Design review of a minibinder against a DUF1643 domain-containing protein from the Terrabacteria group

Target sequence: MKSSAEIDETGKYRYSLIREWRTRQYLTLLQLPDIMDRACFIMLNPSTADARQDDPTIRRCISLAKAWGCGGIEVVNLFAYRATDPRELLRAADPVGPENDKHIVRAAMGCQWVVAAWGTRGAFKGRDKQVIQLIQEIRKPLYCVGLTKDGHPRHPLYARRVPEPILFCQEVSCSYGNAT

Starting binder: MLSKKEIRKLTNIIYYLLDRVLRSKSREEKKYLLDQIDKIVKKIRKSSTNNIEFNAAEKFYKEVVADFLKQ

Computed backbone of the complex, before any changes:
């Protein structure tokens, strides 16, 4: 399994995390397929506690993406600030991170599925709506793995296994935040 | 005739190439990449599909072309 992460120079922000389990045989057949085989999960924020151990959330994302026939995942976050306790986001001067929007857009354009999975707390500072707008500007459909009772996209640990991601938002059918 | 799976794979390639267009600083490279995308879009359109992901990719492609022509 290939593993990488984009962490800034200060160590405070993790902008992306990649896991790939499919062997790259495309150099012998085609040169394009290494770009199209991931599921992108947009979650709340990275944890500092997962640096050296299997993260239950990342293992769940991998399990979901494998069920969908993907060869990898890319994890990005509404807030790139690394914190195990979400209350730290309230105290951070810049919980989003200066490079985060760029990493979100790049991940969304490079993955087969873009999956919102940030839970109810994604509404903090209206960040969920800001990121939905970023994805809509590139016209990419946004999926989820289920909804909370209040209509927020469910965190992967609280999702049932589904054979494909569920359409959450696209340009003309997005009702997120409009019912209230 | 393209299958749903084939259309999905080609749509992912369109977005990959569009990302390269957006990141390129070369007008010549942008033109080359947009021409490659155009070939893919035309191939899919011959299949008369109403695919959500392709329709989205095509709409974004046309916007990127419009911006390119303004430069």
């Amino acid at each position: 399994m290939k593993s990488s992460a984009e962490i800034d120079e200060t160590g405070k922000y993790r902008y992306s995390l990649i896991r790939e389990w499919r062997t790259r045989q495309y150099l012998t057949l085609l040169q394009l397929p290494d770009i199209m085989d991931r599921a992108c999960f947009i979650m709340l924020n990275p944890s500092t506690a997962d640096a050296r151990q299997d993260d239950p959330t990342i293992r769940r994302c991998i399990s979901l993406a494998k069920a969908w026939g993907c060869g990898g995942i890319e994890v990005v976050n509404l807030f790139a600030y690394r914190a195990t306790d979400p209350r730290e986001l309230l105290r951070a001067a810049d919980p989003v991170g200066p490079e985060n929007d760029k990493h979100i857009v790049r991940a969304a354009m490079g993955c087969q599925w873009v999956v919102a999975a940030w839970g109810t707390r994604g509404a903090f500072k209206g960040r969920d709506k800001q990121v939905i707008q970023l994805i809509q500007e590139i016209r990419k459909p946004l999926y989820c793995v289920g909804l909370t009772k209040d209509g927020h996209p469910r965190h992967p640990l609280y999702a049932r296994r589904v054979p494909e991601p569920i359409l959450f938002c696209q340009e003309v059918s997005c009702s997120y935040g409009n019912a209230t | 005739m393209l299958s749903k799976k084939e259309i999905r794979k080609l749509t992912n390639i369109i977005y990959y190439l569009l990302d390269r267009v957006l990141r390129s600083k070369s007008r010549e490279e942008k033109k080359y990449l947009l021409d490659q995308i155009d070939k893919i879009v035309k191939k899919i359109r011959k299949s008369s599909t109403n695919n959500i992901e392709f329709n989205a990719a095509e709409k974004f492609y046309k916007e990127v072309v419009a911006d390119f022509l303004k430069q």

All structures and binding outcomes here were computed, not measured.

1. Introducing R8W/Y15T/Y16E into the starting binder sharply decreased its predicted affinity. In the binder's first helix, R8 had lain against target Q112 and W113 and formed a salt bridge with E164. Y15 had touched target M109 and K140 and hydrogen-bonded to the I138 backbone, while Y16 had rested on I35. The mutant gave up a positive charge and both tyrosine rings and could not be placed reliably, so no single change could be blamed.

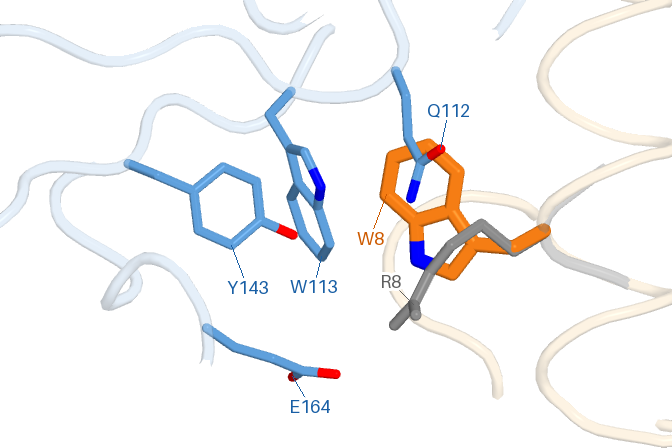
R8W overlaid on the starting pose near target Q112, W113, Y143 and E164, with the old side chain gray, the new one orange and target residues blue. Throughout, dashed lines are the polar contacts of just the one model drawn; only those that persist from model to model count as bonds in the text.

2. Applied to the incumbent, still the starting design, Y16K strongly disfavored predicted binding. Lysine touched target I35 just as tyrosine had, so the contacts alone did not explain the loss. A broad ring probably covered this hydrophobic residue better than a flexible, charged chain.

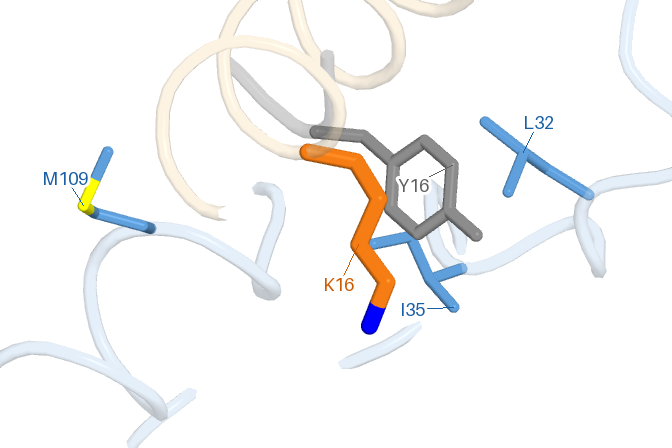
Y16K with target L32, I35 and M109.

3. On this prediction, D19Y made binding stronger, and the mutant became the incumbent. D19, in the binder's first helix, had touched only target M109, whereas tyrosine reached both M109 and R106. The likely benefit was replacing a charge beside methionine with a ring that could also lie along the arginine.

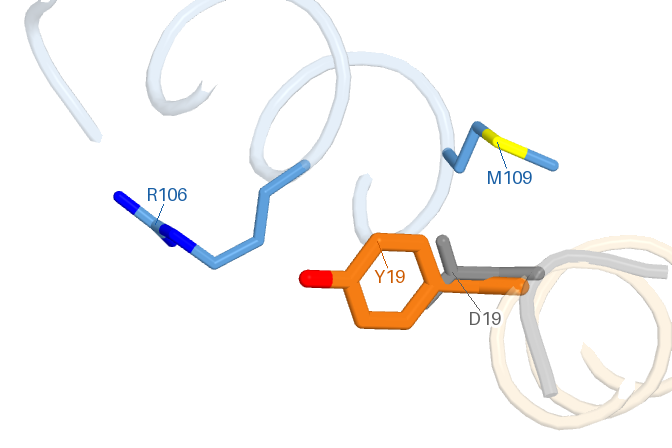
D19Y with target R106 and M109.

4. S3T/Y15N greatly weakened predicted binding. Binder S3, in the N-terminal loop, had no consistent contact with the target. Suspicion therefore fell on Y15, where a small amide replaced the ring lying against target M109 and K140, although the mutant had no reliable bound structure to confirm this.

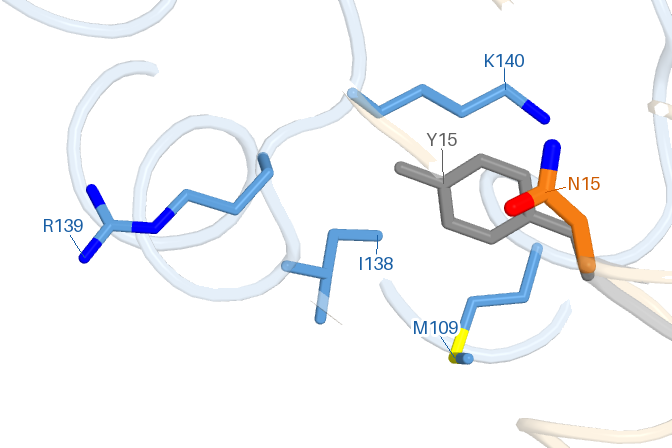
Y15N overlaid on the incumbent's pose, with target M109, I138, R139 and K140.

5. Introducing Y15S alone sharply decreased predicted affinity and left the binder's placement uncertain. Serine kept a hydroxyl but was presumably too short to reach the target's I138 backbone or cover M109 and K140. This isolated position 15 as critical and suggested that lost bulk had also hurt the threonine and asparagine mutants.

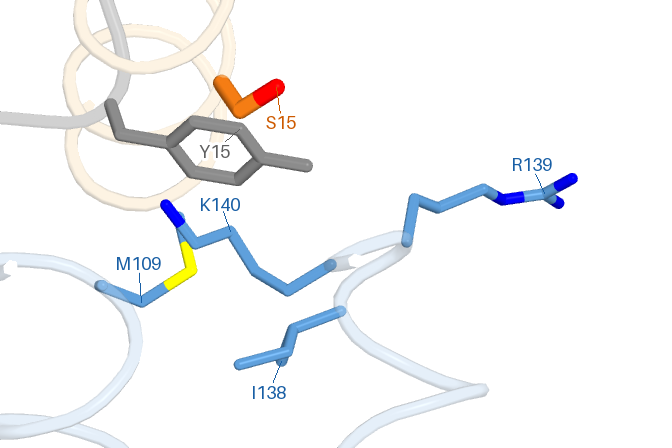
Y15S with target M109, I138, R139 and K140.

6. Applied to the incumbent, L10R/I52K strongly disfavored predicted binding, and no dependable complex emerged. Binder L10 had made no lasting target contact, while I52, in the third helix, had rested on target P141. Lysine may have been a poor partner for the nonpolar proline, or arginine may have disturbed the binder's own fold; the pair could not be separated.

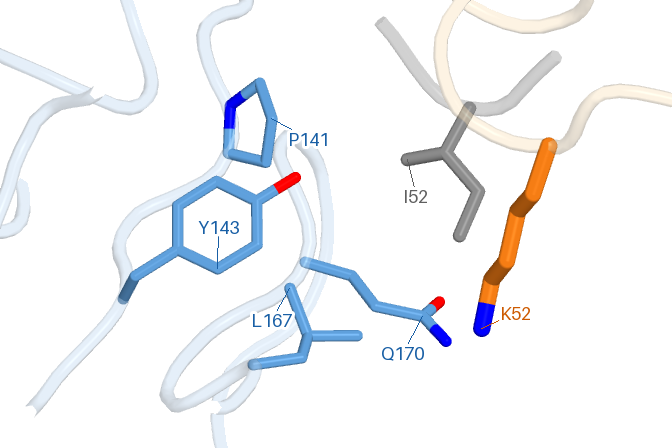
I52K with target P141, Y143, L167 and Q170.

7. On this prediction, A56D made binding much weaker. The small alanine in the binder's third helix had fitted against target R139 and P141. Aspartate might have been expected to pair with the arginine, but the mutant found no convincing position on the target. The site probably had too little room for a larger, charged group.

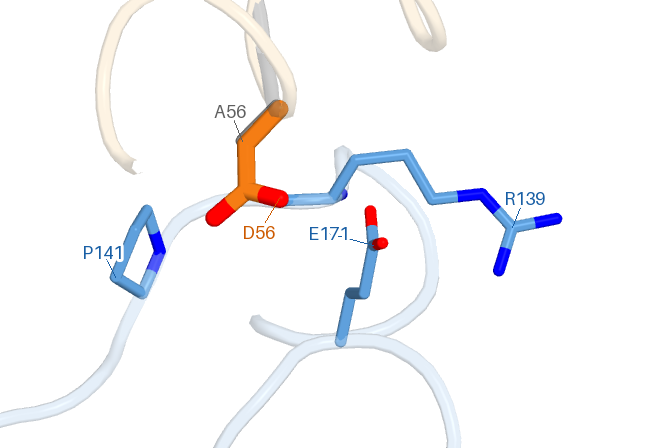
A56D overlaid on the incumbent's pose, with target R139, P141 and E171.

8. I52T/A56K greatly weakened predicted binding, again without a trustworthy structure. Both binder residues had touched target P141, and A56 had also touched R139. Threonine offered less nonpolar surface, and lysine put a long, positive chain near the arginine. Either could have been responsible, but poor results with both charges at 56 were consistent with a size limit.

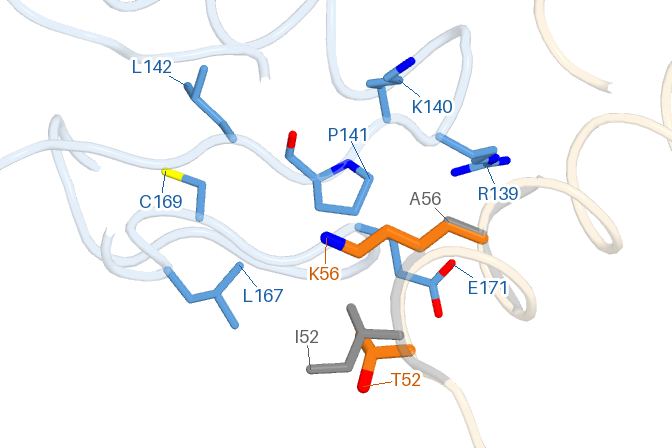
I52T/A56K overlaid on the incumbent's pose, with target R139, K140, P141, L142, L167, C169 and E171.

9. Introducing L22W sharply decreased predicted affinity. Leucine in the binder's first helix had met target M109, but tryptophan kept no consistent target contact, and binder I52 also lost its hold on P141. That distant loss suggested that the bulky ring had shifted the way the whole binder sat.

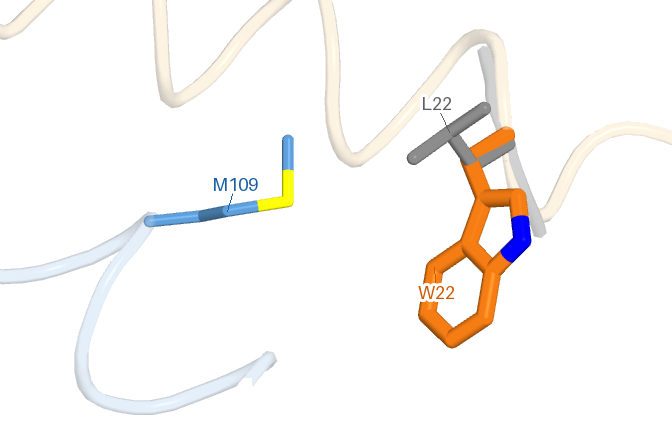
L22W with target M109.

10. Applied to the incumbent, L10Y/K59D/F60T strongly disfavored predicted binding and left the binding mode unresolved. In the binder's third helix, K59 had lain against the like-charged target R139, and F60 had covered M109, I138 and R139. Aspartate should have suited the arginine's charge, so losing the phenyl ring was a plausible cause. Neither that change nor the one at L10, outside the interface, was tested alone.

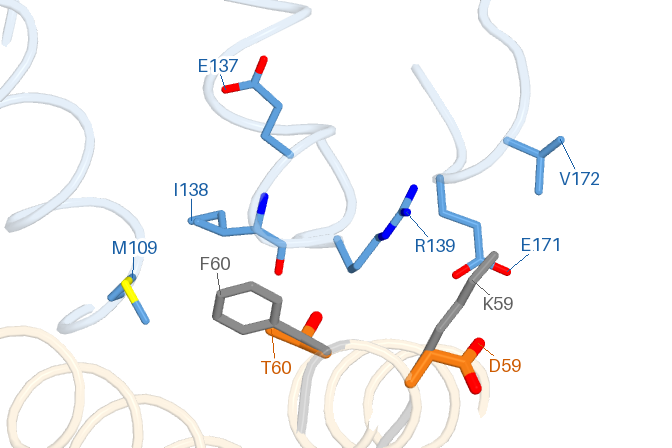
K59D/F60T overlaid on the incumbent's pose, with target M109, E137, I138, R139, E171 and V172.

11. On this prediction, Y32F made binding essentially no different, and it was not kept. Neither ring at this position in the binder's second helix touched the target consistently. Binder E63 gained a packing contact with target R139 while A56 lost one, with no evident net effect.

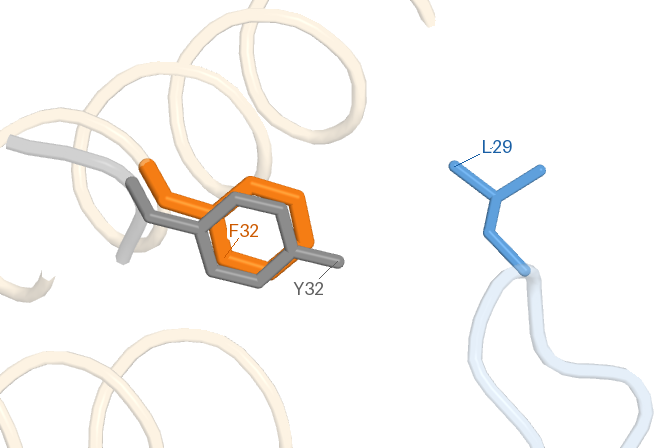
Y32F with target L29.

12. A56G/K59L strengthened predicted binding, and both changes entered the incumbent. Leucine kept the contact with target R139 without lysine's positive charge, which probably relieved repulsion. Glycine only grazed R139 and E171, giving up alanine's contact with P141, while binder E53 gained one with that proline. A small residue at 56 again appeared acceptable, but the credit belonged to the pair.

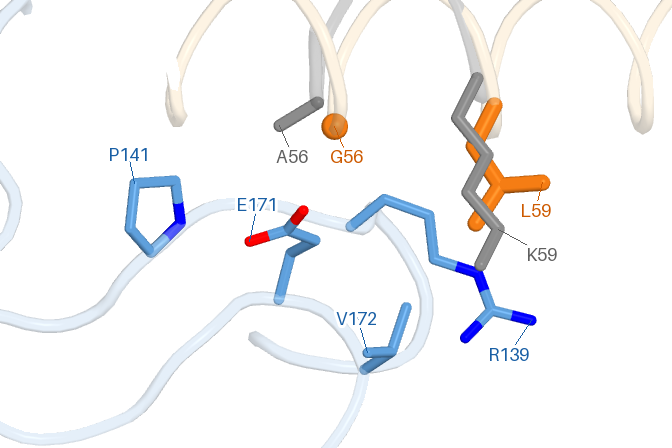
A56G/K59L with target R139, P141, E171 and V172.

13. Introducing N12T/Y15F/I52P decreased predicted affinity. In the binder's first helix, T12 kept asparagine's contact with target M36 and traded Q112 for C111. F15 lay against M109, R139 and K140 but lost tyrosine's hydrogen bonds to the I138 and R139 backbone. Binder I13 gained contact with M36, R8 hydrogen-bonded to the Q112 backbone, and Y16 formed a backbone-to-backbone hydrogen bond with M109. In the third helix, however, P52 only brushed target P141, Q170 and E171. Poorer packing there, or the lost bonds at 15, may have outweighed the gains.

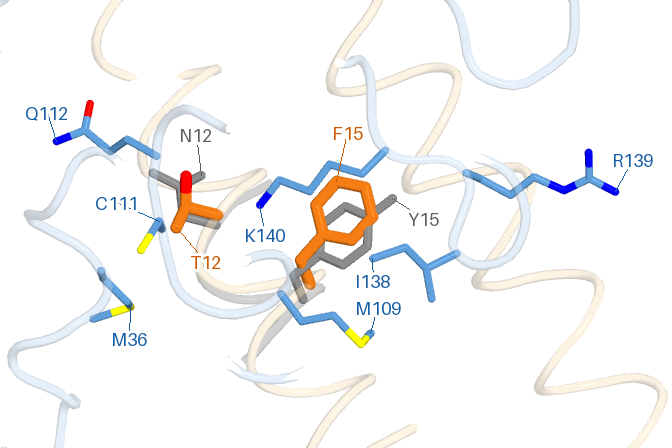
N12T/Y15F with target M36, M109, C111, Q112, I138, R139 and K140.

14. Applied to the incumbent, R8K disfavored predicted binding. Lysine stayed against target Q112, hydrogen-bonded to its backbone and touched W113, but the salt bridge to E164 disappeared, as did binder Y16's contact with target P33. Positive charge alone was apparently not enough; arginine's longer reach and broader head may have mattered.

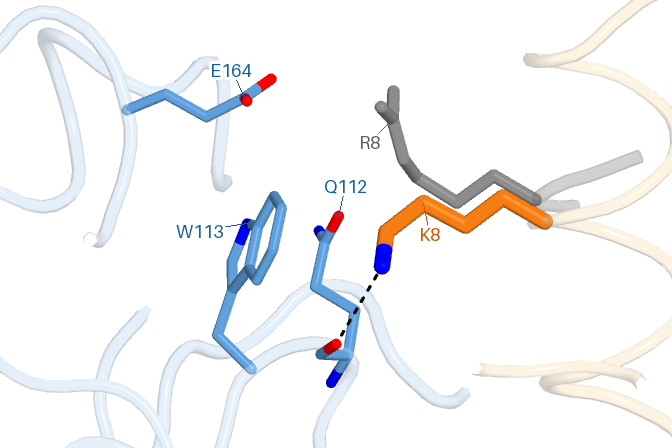
R8K with target Q112, W113 and E164.

15. On this prediction, N12T/Y15F/E53D made binding stronger, and all three changes were kept. Binder T12 and F15 made the same contacts as in mutant 13, with the same gains at R8, I13 and Y16. The shorter D53 retained glutamate's contact with target P141 and hydrogen bond to Y143, and now also lay against the Y143 side of the site. The tyrosine hydroxyl at 15 was thus dispensable in this setting. The contrast with mutant 13 pointed to a cost from I52P, a benefit from E53D, or both.

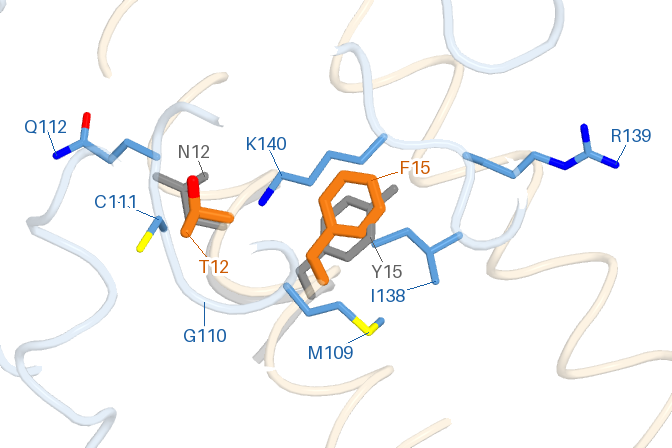
N12T/Y15F with target M109, G110, C111, Q112, I138, R139 and K140.

Mutant 15 was the best design overall. It carried N12T/Y15F/D19Y/E53D/A56G/K59L, had a confidently modelled interface and was predicted to bind far better than the starting design.

Final binder: MLSKKEIRKLTTIIFYLLYRVLRSKSREEKKYLLDQIDKIVKKIRKSSTNNIDFNGAELFYKEVVADFLKQ

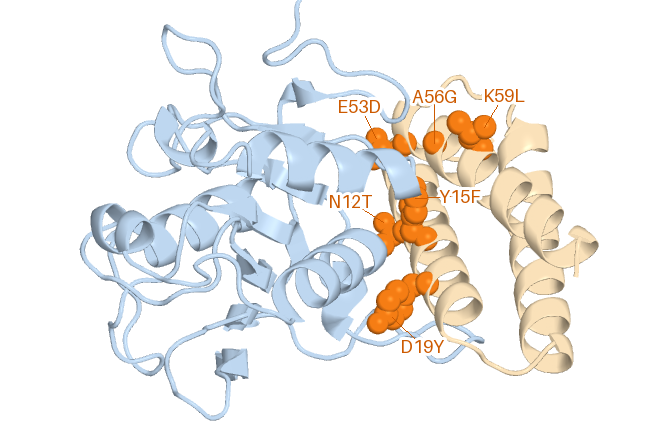
The final complex, with the target pale blue, the binder pale orange and side chains that differ from the start shown as orange spheres.

The predictions favored a largely hydrophobic cover around target M109, supplied by binder F15, Y19, L22 and F60, with Y16 on the neighboring P33 and I35. Aromatic rings suited 15, 16 and 19, and leucine suited 22. Binder T12 and I13 extended this surface over target M36, and arginine was preferred to lysine at 8, beside Q112 and W113. In the final model, binder K4 supplied the salt bridge to target E164.

Along the binder's third helix, the predictions favored I52 against target P141, a short acid at 53 bonding to Y143, and a very small residue at 56. Target R139 was best met by nonpolar L59 and F60, with a salt bridge from E63. Several of these preferences rested on combined changes only. The clearest things to avoid were a small polar residue at 15, lysine at 16, tryptophan at 22 and aspartate at 56, and every mutant that replaced I52 also had weaker predicted binding.